The target is sensory transduction protein regX3 from Bacillota: MKLNEEEKKIFEDFLSFLQLHPELKKWELSSEPVLSLPDLEIDPSQRLVRCNQKEVGLTAKEYSLLCLLTVNNGRVLTYSQIYEKVWGEALTINERGTIGYHVRNLRKKLYSADPHHPFIIESVREVGYRFQTTS

The starting antibody Fv, numbered sequentially along each chain, is: VH: QVQLVQSGAEVKKPGASVKVSCKASGYTFTDYSINWVRQAPGQGLEWMGWIDPGNGNTDYAQKVQGRVTMTADTSTSTAYMDLRSLRSDDTAVYYCARGPVYPDDEGGDVWGQGTTVTVSS VL: DIVMTQTPLSLSVTPGQPASISCKSSQSLDDPYGDTPLYWYLQKPGQPPQLLIYEVSNRASGVPDRFSGSGSGTDFTLKISRVEAEDVGIYYCMQDTVPGTTFGQGTKVEIK

Predicted complex (target, then binder):
């Protein structure tokens, strides 16, 4: 876990609090923050996704795609960029077909949780995909 | 090579249940949903639902909601479709598929060979 | 549910002649994400279905270029420029929009 000086101080204060409350010492802190956007919550420590406060069950690839796209909110990611980050340098590659299959299933699951979610995973024709919050 | 191999044909009476298996090989089982599609004799294709093998989540077509249970065993890479309270109009060939969406580079759109279920009194 | 309607339901074609199959949806398949998830499948006699065309007009791997798809909105067409004996079977269009998947009723293609 990498922390700046202010975060280190807060963390040390929290550890001191735990020492005073031994019933809480079995509790481990997550080193990763919860990503919270309008109507979407991603908790990497639990690999948990909620849309409209409803848990959304995703496959490993769908989860990785959602994380990658939301971290780059508003930016177009190319098929190659997405494939390299989610699949790595796998030996069997058809980037567009593979990505499209998982994006479609991901879209369906988010729609099922909230048909009116205030975000979109849009296809940028011949380039890739973009996650975008809508107003 | 990506492959889905289904269990053999079944003959059932009305009111019984049937459980069809679908063994996957050649790919990471938990990366893809398994869809179930059936085809009555002389009829078209009917989507029944899907399962995510890694977390057990499912979605069922309205027509079979309440009578179907889809499960998966990740230790054997096998998906199952259990259809209860069988009627004569459940007579069909039942397919599992990694699809029927468009292909990807990990073997594309793959269908099992089909399992014939006959429901007769 | 989006209803997919195919015409004709049956088609007898002289070898080497073209064939055309229409698929109409009860509502637009142009989704808000910038995609049109409309697919064509061929089910040859005694076989499971196999993908021919994905996203309206893209041929799946190994599909001959005599197969082409076109269309937008609610109207879609599969064309076979020169029908061969191996093309016999039942052709299905399929839509895979949010919220669900539905198939057309099928078009049986025969050689006469």
């Amino acid at each position: 876990m990498k922390l700046n000086e202010e975060e280190k101080k807060i963390f040390e204060d929290f550890l001191s609090f735990l020492q005073l409350h031994p019933e809480l010492k079995k509790w481990e802190l997550s080193s990763e923050p919860v990503l919270s956007l309008p109507d979407l919550e991603i908790d990497p420590s639990q690999r948990l996704v909620r849309c409209n406060q409803k848990e959304v069950g995703l496959t490993a690839k769908e989860y990785s795609l959602l994380c990658l796209l939301t971290v780059n909110n508003g930016r177009v990611l190319t098929y190659s960029q997405i494939y390299e980050k989610v699949w790595g340098e796998a030996l069997t590659i058809n980037e567009r077909g593979t990505i499209g299959y998982h994006v479609r299933n991901l879209r369906k699951k988010l729609y099922s949780a909230d048909p009116h979610h205030p975000f979109i995973i849009e296809s940028v024709r011949e380039v890739g995909y973009r996650f975008q919050t809508t107003s | 090579q990506v492959q889905l191999v289904q269990s053999g044909a079944e003959v059932k009476k009305p009111g019984a249940s049937v459980k069809v298996s679908c063994k996957a090989s050649g790919y990471t089982f938990t990366d893809y949903s398994i869809n179930w599609v059936r085809q009555a004799p002389g009829q078209g294709l009917e989507w029944m639902g899907w399962i995510d093998p890694g977390n057990g989540n499912t979605d069922y077509a309205q027509k079979v909601q309440g009578r179907v249970t889809m499960t998966a065993d990740t230790s054997t890479s096998t998906a199952y479709m259990d259809l209860r309270s069988l009627r004569s109009d459940d007579t069909a060939v039942y397919y599992c598929a990694r699809g029927p969406v468009y292909p990807d580079d990990e073997g594309g759109d793959v269908w099992g060979q089909g399992t014939t279920v006959t429901v007769s009194s | 549910d989006i209803v997919m309607t195919q015409t004709p339901l049956s088609l007898s074609v002289t070898p080497g002649q073209p064939a055309s199959i229409s698929c109409k949806s009860s509502q637009s398949l142009d989704d808000p994400y910038g995609d049109t998830p409309l697919y064509w499948y061929l089910q040859k006699p005694g076989q499971p279905p196999q993908l021919l065309i994905y996203e309206v007009s893209n041929r799946a791997s190994g599909v001959p270029d005599r197969f082409s798809g076109s269309g937008s909105g609610t109207d879609f067409t599969l064309k076979i420029s020169r029908v061969e004996a191996e093309d016999v079977g039942i052709y299905y269009c399929m839509q895979d929009t949010v919220p669900g998947t539905t198939f057309g009723q099928g078009t049986k293609v025969e050689i006469k």

All structures and effects on binding are computational predictions, not measurements.

The first mutant changes heavy-chain tyrosine 102 to proline, and the modelled interface improves. In CDR-H3, tyrosine lies against target Gly97 and Gly100, whereas proline meets only Gly97. The gain may therefore come from a stiffer loop rather than added contact. This mutant becomes the baseline.

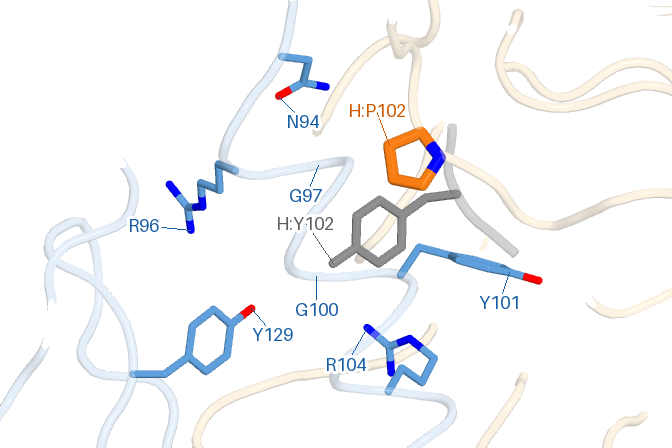
Heavy-chain tyrosine 102 (gray) to proline (orange), with target residues including Gly97 and Gly100 in blue. Only one of the repeated predictions is pictured each time, with dashes for its possible hydrogen bonds; a bond that most other predictions lack is treated as absent in the text.

Mutating heavy-chain aspartate 52 to glutamine and light-chain glycine 34 to tyrosine gives a design that ranks far worse. Heavy-chain Asp52 forms a salt bridge with target Lys109, while light-chain Gly34 grazes target Ser123. The mutant cannot be placed reliably on the target, so lost charge and added bulk are only possible causes.

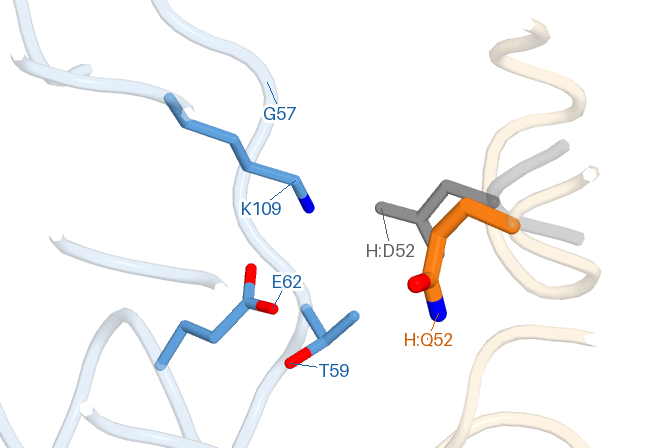
Heavy-chain aspartate 52 to glutamine, with target Glu62 and Lys109.

With heavy-chain glycine 99 to leucine and light-chain glycine 34 to aspartate, the design ranks better. Neither residue at heavy-chain position 99 makes steady target contact. Light-chain Asp34 forms salt bridges with target Arg104 and Arg107, as light-chain Asp35 gives up its bridge to Arg107. An acid plausibly suits this basic helix, but neither mutation is tested alone. Both enter the baseline.

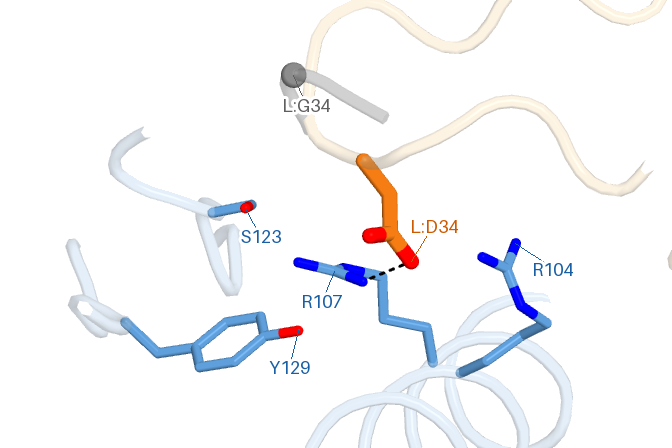
Light-chain glycine 34 to aspartate, with target Arg104, Arg107 and Ser123.

When heavy-chain tyrosine 32 to histidine accompanies light-chain aspartate 34 to glycine, the modelled interface deteriorates sharply. Tyrosine rests against target Tyr101 and His102; histidine keeps only Tyr101, adding a hydrogen bond to it. Glycine forfeits the arginine salt bridges, the binder shifts, and heavy-chain Asp31 parts from target Lys61. Either mutation could be responsible, and neither is kept.

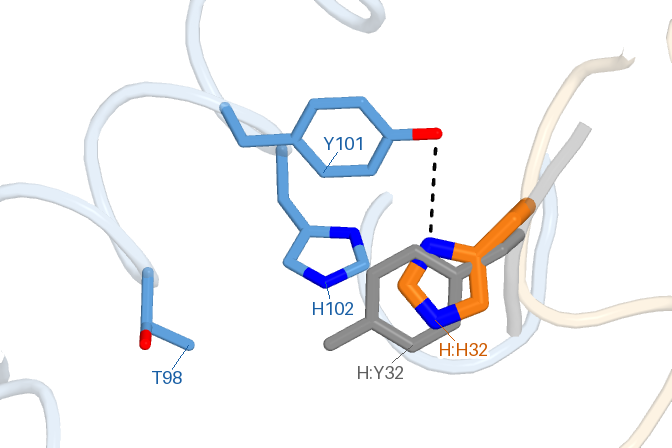
Heavy-chain tyrosine 32 to histidine, with target Tyr101 and His102.

Changing heavy-chain proline 102 to tyrosine yields a mutant that ranks far worse. Both residues contact target Gly97, but heavy-chain Asp31 loses its salt bridge to target Lys61, and heavy-chain Asp105 its packing against target Thr92. Proline stays, its value apparently lying in how it positions other residues.

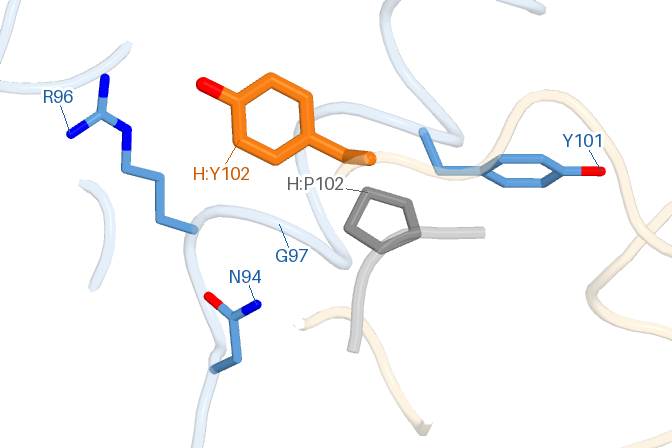
Heavy-chain proline 102 to tyrosine, with target Asn94, Gly97 and Tyr101.

Heavy-chain asparagine 57 to arginine, paired with light-chain threonine 97 to leucine, leaves the ranking essentially unchanged. Arginine preserves asparagine's hydrogen bond to the backbone of target Gly57 and leans against target Lys109, where charge repulsion may offset the added contact. Leucine, like threonine, only brushes the target. The baseline stands.

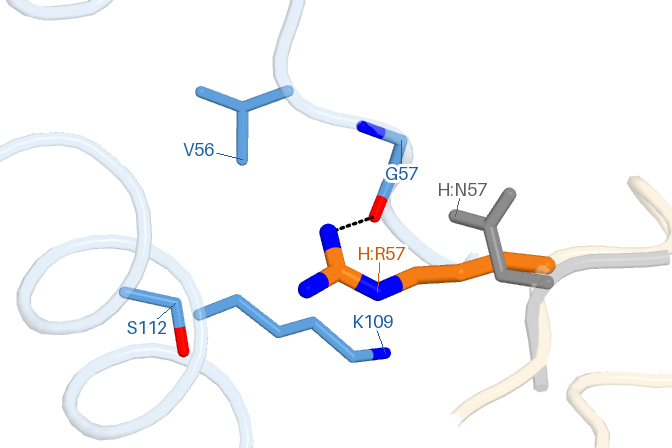
Heavy-chain asparagine 57 to arginine, with target Gly57 and Lys109.

On mutation of heavy-chain aspartate 105 to glutamate, the modelled interface deteriorates. Aspartate hydrogen-bonds to and nestles against target Thr92, while glutamate contacts target Ile93 instead. Light-chain Tyr33 also loses its backbone hydrogen bond with target Ser123. Since charge is conserved, the extra length probably fits this target loop poorly. Aspartate is retained.

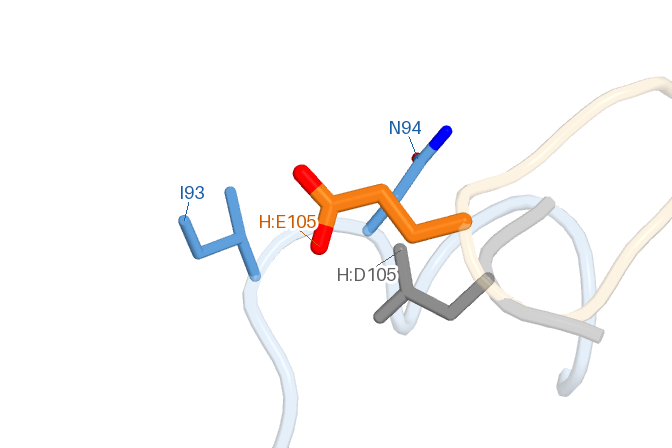
Heavy-chain aspartate 105 to glutamate near target Ile93 and Asn94, with the old binder overlaid on the new pose.

A mutant combining light-chain tyrosine 39 to phenylalanine and light-chain threonine 97 to methionine ranks about level with the baseline. Removing the tyrosine hydroxyl removes a hydrogen bond to target Arg104, and methionine finds no lasting partner. That bond seems dispensable, although new contact between heavy-chain Trp50 and target Lys109 may compensate. Neither mutation is adopted.

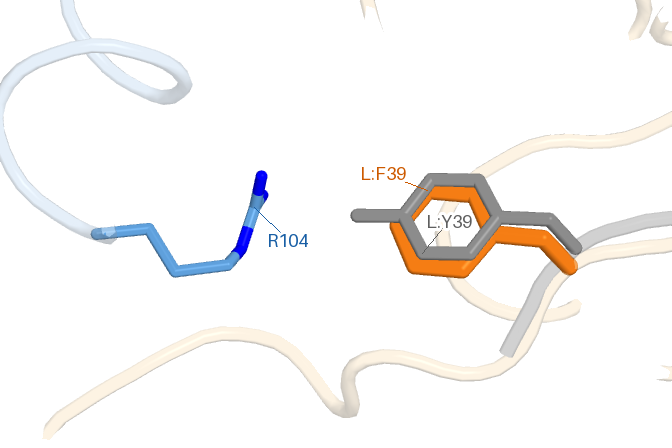
Light-chain tyrosine 39 to phenylalanine, with target Arg104.

Heavy-chain aspartate 31 to glycine, together with light-chain tyrosine 54 to phenylalanine, ranks far worse and is dropped. In the baseline, the aspartate forms a salt bridge with target Lys61, while the framework tyrosine skims target Asn94. Losing the bridge is a plausible cause, but the mutant's modelled structure is too uncertain to confirm it.

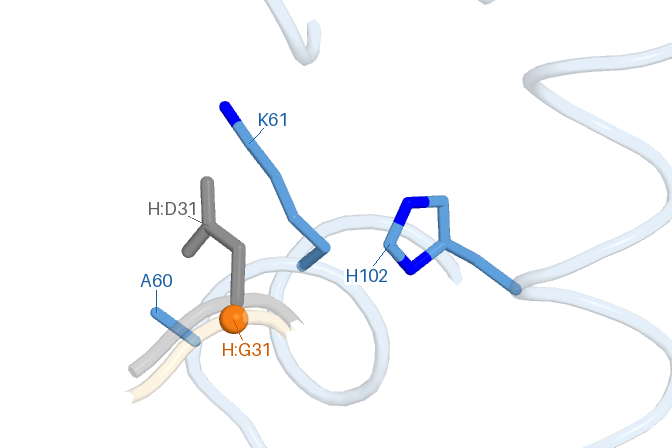
Heavy-chain aspartate 31 to glycine, with target Lys61 and His102.

After heavy-chain proline 102 to serine and heavy-chain aspartate 105 to leucine, the modelled interface deteriorates. Serine scarcely reaches target Gly97, and leucine leaves target Thr92 for Thr98 and Tyr101. Heavy-chain Pro103 also loses its backbone hydrogen bond to target Asn94. Either mutation may unsettle CDR-H3, and both are discarded.

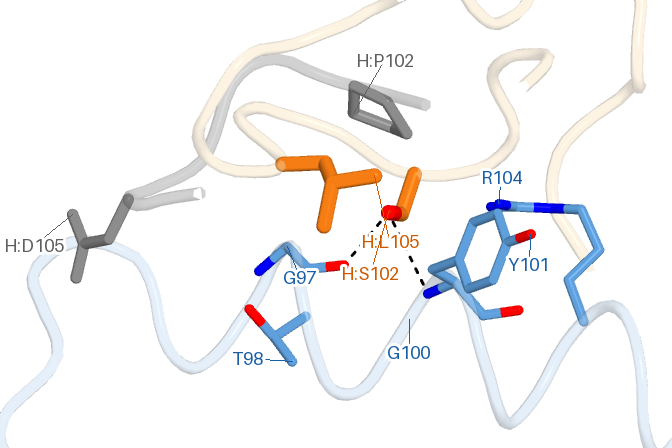
Heavy-chain proline 102 to serine and aspartate 105 to leucine near target Gly97, Thr98 and Tyr101, with the old binder overlaid on the new pose.

Heavy-chain aspartate 105 to proline makes little difference to the ranking and is not carried forward. Proline lacks aspartate's hydrogen bond to target Thr92 but still sits against it. Glutamate and leucine both abandon that residue, which suggests that fit beside Thr92 matters more than charge.

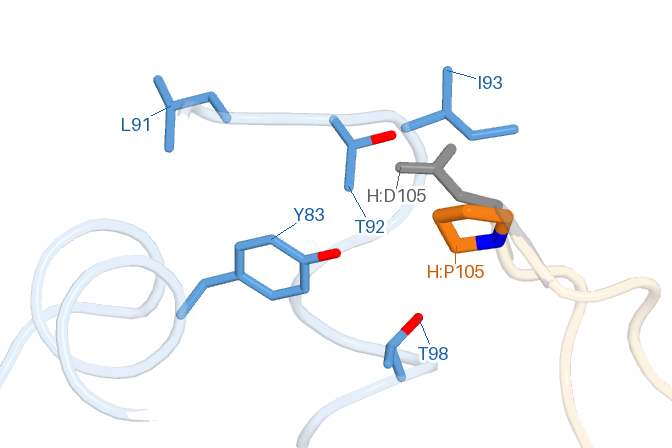
Heavy-chain aspartate 105 to proline, with target Thr92 and Ile93.

The mutant carrying heavy-chain serine 33 to phenylalanine and light-chain tyrosine 33 to aspartate ranks far worse. Phenylalanine contacts target Lys108 and Lys109, but serine's backbone hydrogen bond to target Tyr101 disappears. The light-chain aspartate still hydrogen-bonds to target Ser123, yet loses tyrosine's packing against target Ile120 and Glu122. With both sites disturbed, the cost cannot be apportioned. The baseline is unchanged.

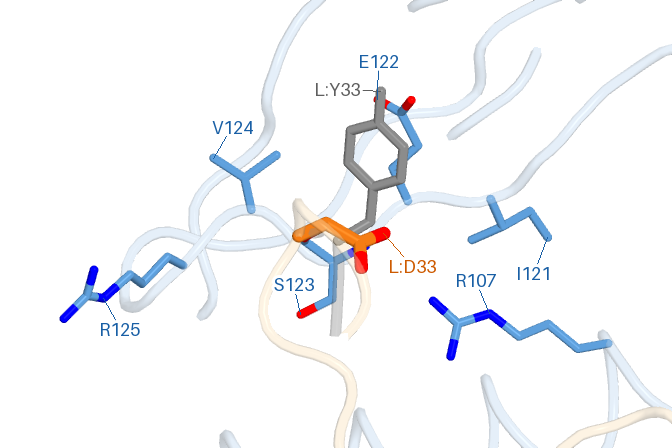
Light-chain tyrosine 33 to aspartate near target Arg107, Glu122 and Ser123, with the old binder overlaid on the new pose.

With light-chain aspartate 34 to lysine and light-chain proline 99 to lysine, the modelled interface improves. Lys34 trades the salt bridges to target Arg104 and Arg107 for one to target Glu122, so this CDR-L1 position can find a partner with either charge. In CDR-L3, Lys99 lies against target Tyr111, where proline makes no steady contact. Their contributions are not separated, and both join the baseline.

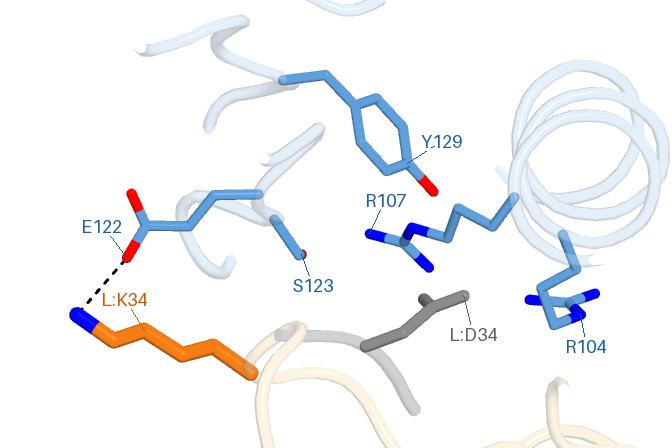
Light-chain aspartate 34 to lysine, with target Arg104, Arg107 and Glu122.

Combining heavy-chain asparagine 55 to glutamate with heavy-chain proline 100 to phenylalanine produces a mutant that ranks worse. Both replace glancing contacts with closer ones, glutamate against target Gly57 and Leu58, and phenylalanine against target Tyr101 and Arg104. However, heavy-chain Asp105 loses its packing against target Thr92 and its hydrogen bond to target Ile93, and heavy-chain Asp31 leaves target Lys61. These losses may outweigh the gains, and the pair is set aside.

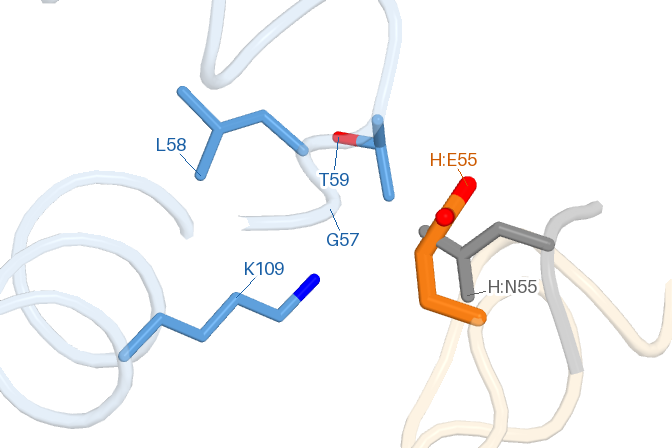
Heavy-chain asparagine 55 to glutamate, with target Gly57 and Leu58.

The best design carries heavy-chain Leu99 and Pro102 with light-chain Lys34 and Lys99. It ranks far better than the starting antibody, and its interface is confidently predicted.

Its sequence is: VH: QVQLVQSGAEVKKPGASVKVSCKASGYTFTDYSINWVRQAPGQGLEWMGWIDPGNGNTDYAQKVQGRVTMTADTSTSTAYMDLRSLRSDDTAVYYCARLPVPPDDEGGDVWGQGTTVTVSS VL: DIVMTQTPLSLSVTPGQPASISCKSSQSLDDPYKDTPLYWYLQKPGQPPQLLIYEVSNRASGVPDRFSGSGSGTDFTLKISRVEAEDVGIYYCMQDTVKGTTFGQGTKVEIK

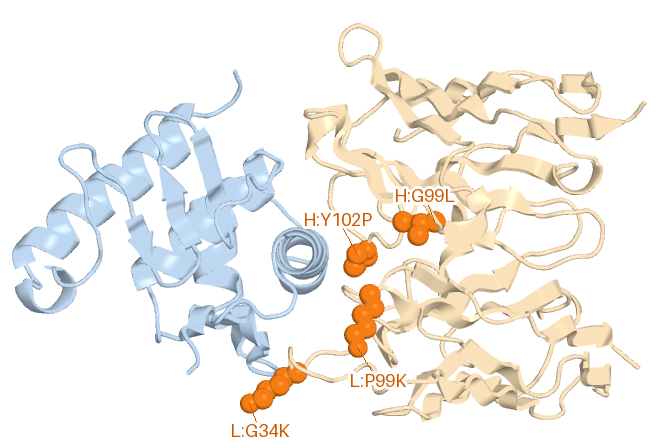
The final complex, with the target pale blue, the binder pale orange and side chains that differ from the start as orange spheres.

The predictions favor a binder that covers the target helix from Gly97 to Tyr111 and reaches the flanking loops and strand. The clearest preference is for proline over tyrosine at heavy-chain position 102. Heavy-chain position 105 suits a compact residue against target Thr92, either aspartate or proline. Evidence from paired mutations supports a charged residue at light-chain position 34, best as lysine alongside light-chain Lys99. It also supports keeping light-chain Tyr33 by target Ile120, heavy-chain Tyr32 and Ser33 by target Tyr101, and heavy-chain Asp31 and Asp52 by target Lys61 and Lys109. Light-chain Glu55 and Asp96 form salt bridges with target Arg104 and Lys108, although neither is varied.

The predictions disfavor longer side chains at heavy-chain position 105 and, less certainly, removing the heavy-chain acids that face lysines or adding bulky rings at heavy-chain positions 33 and 100. New contact alone does not ensure better predicted binding, especially when CDR-H3 loses its fit against target Thr92.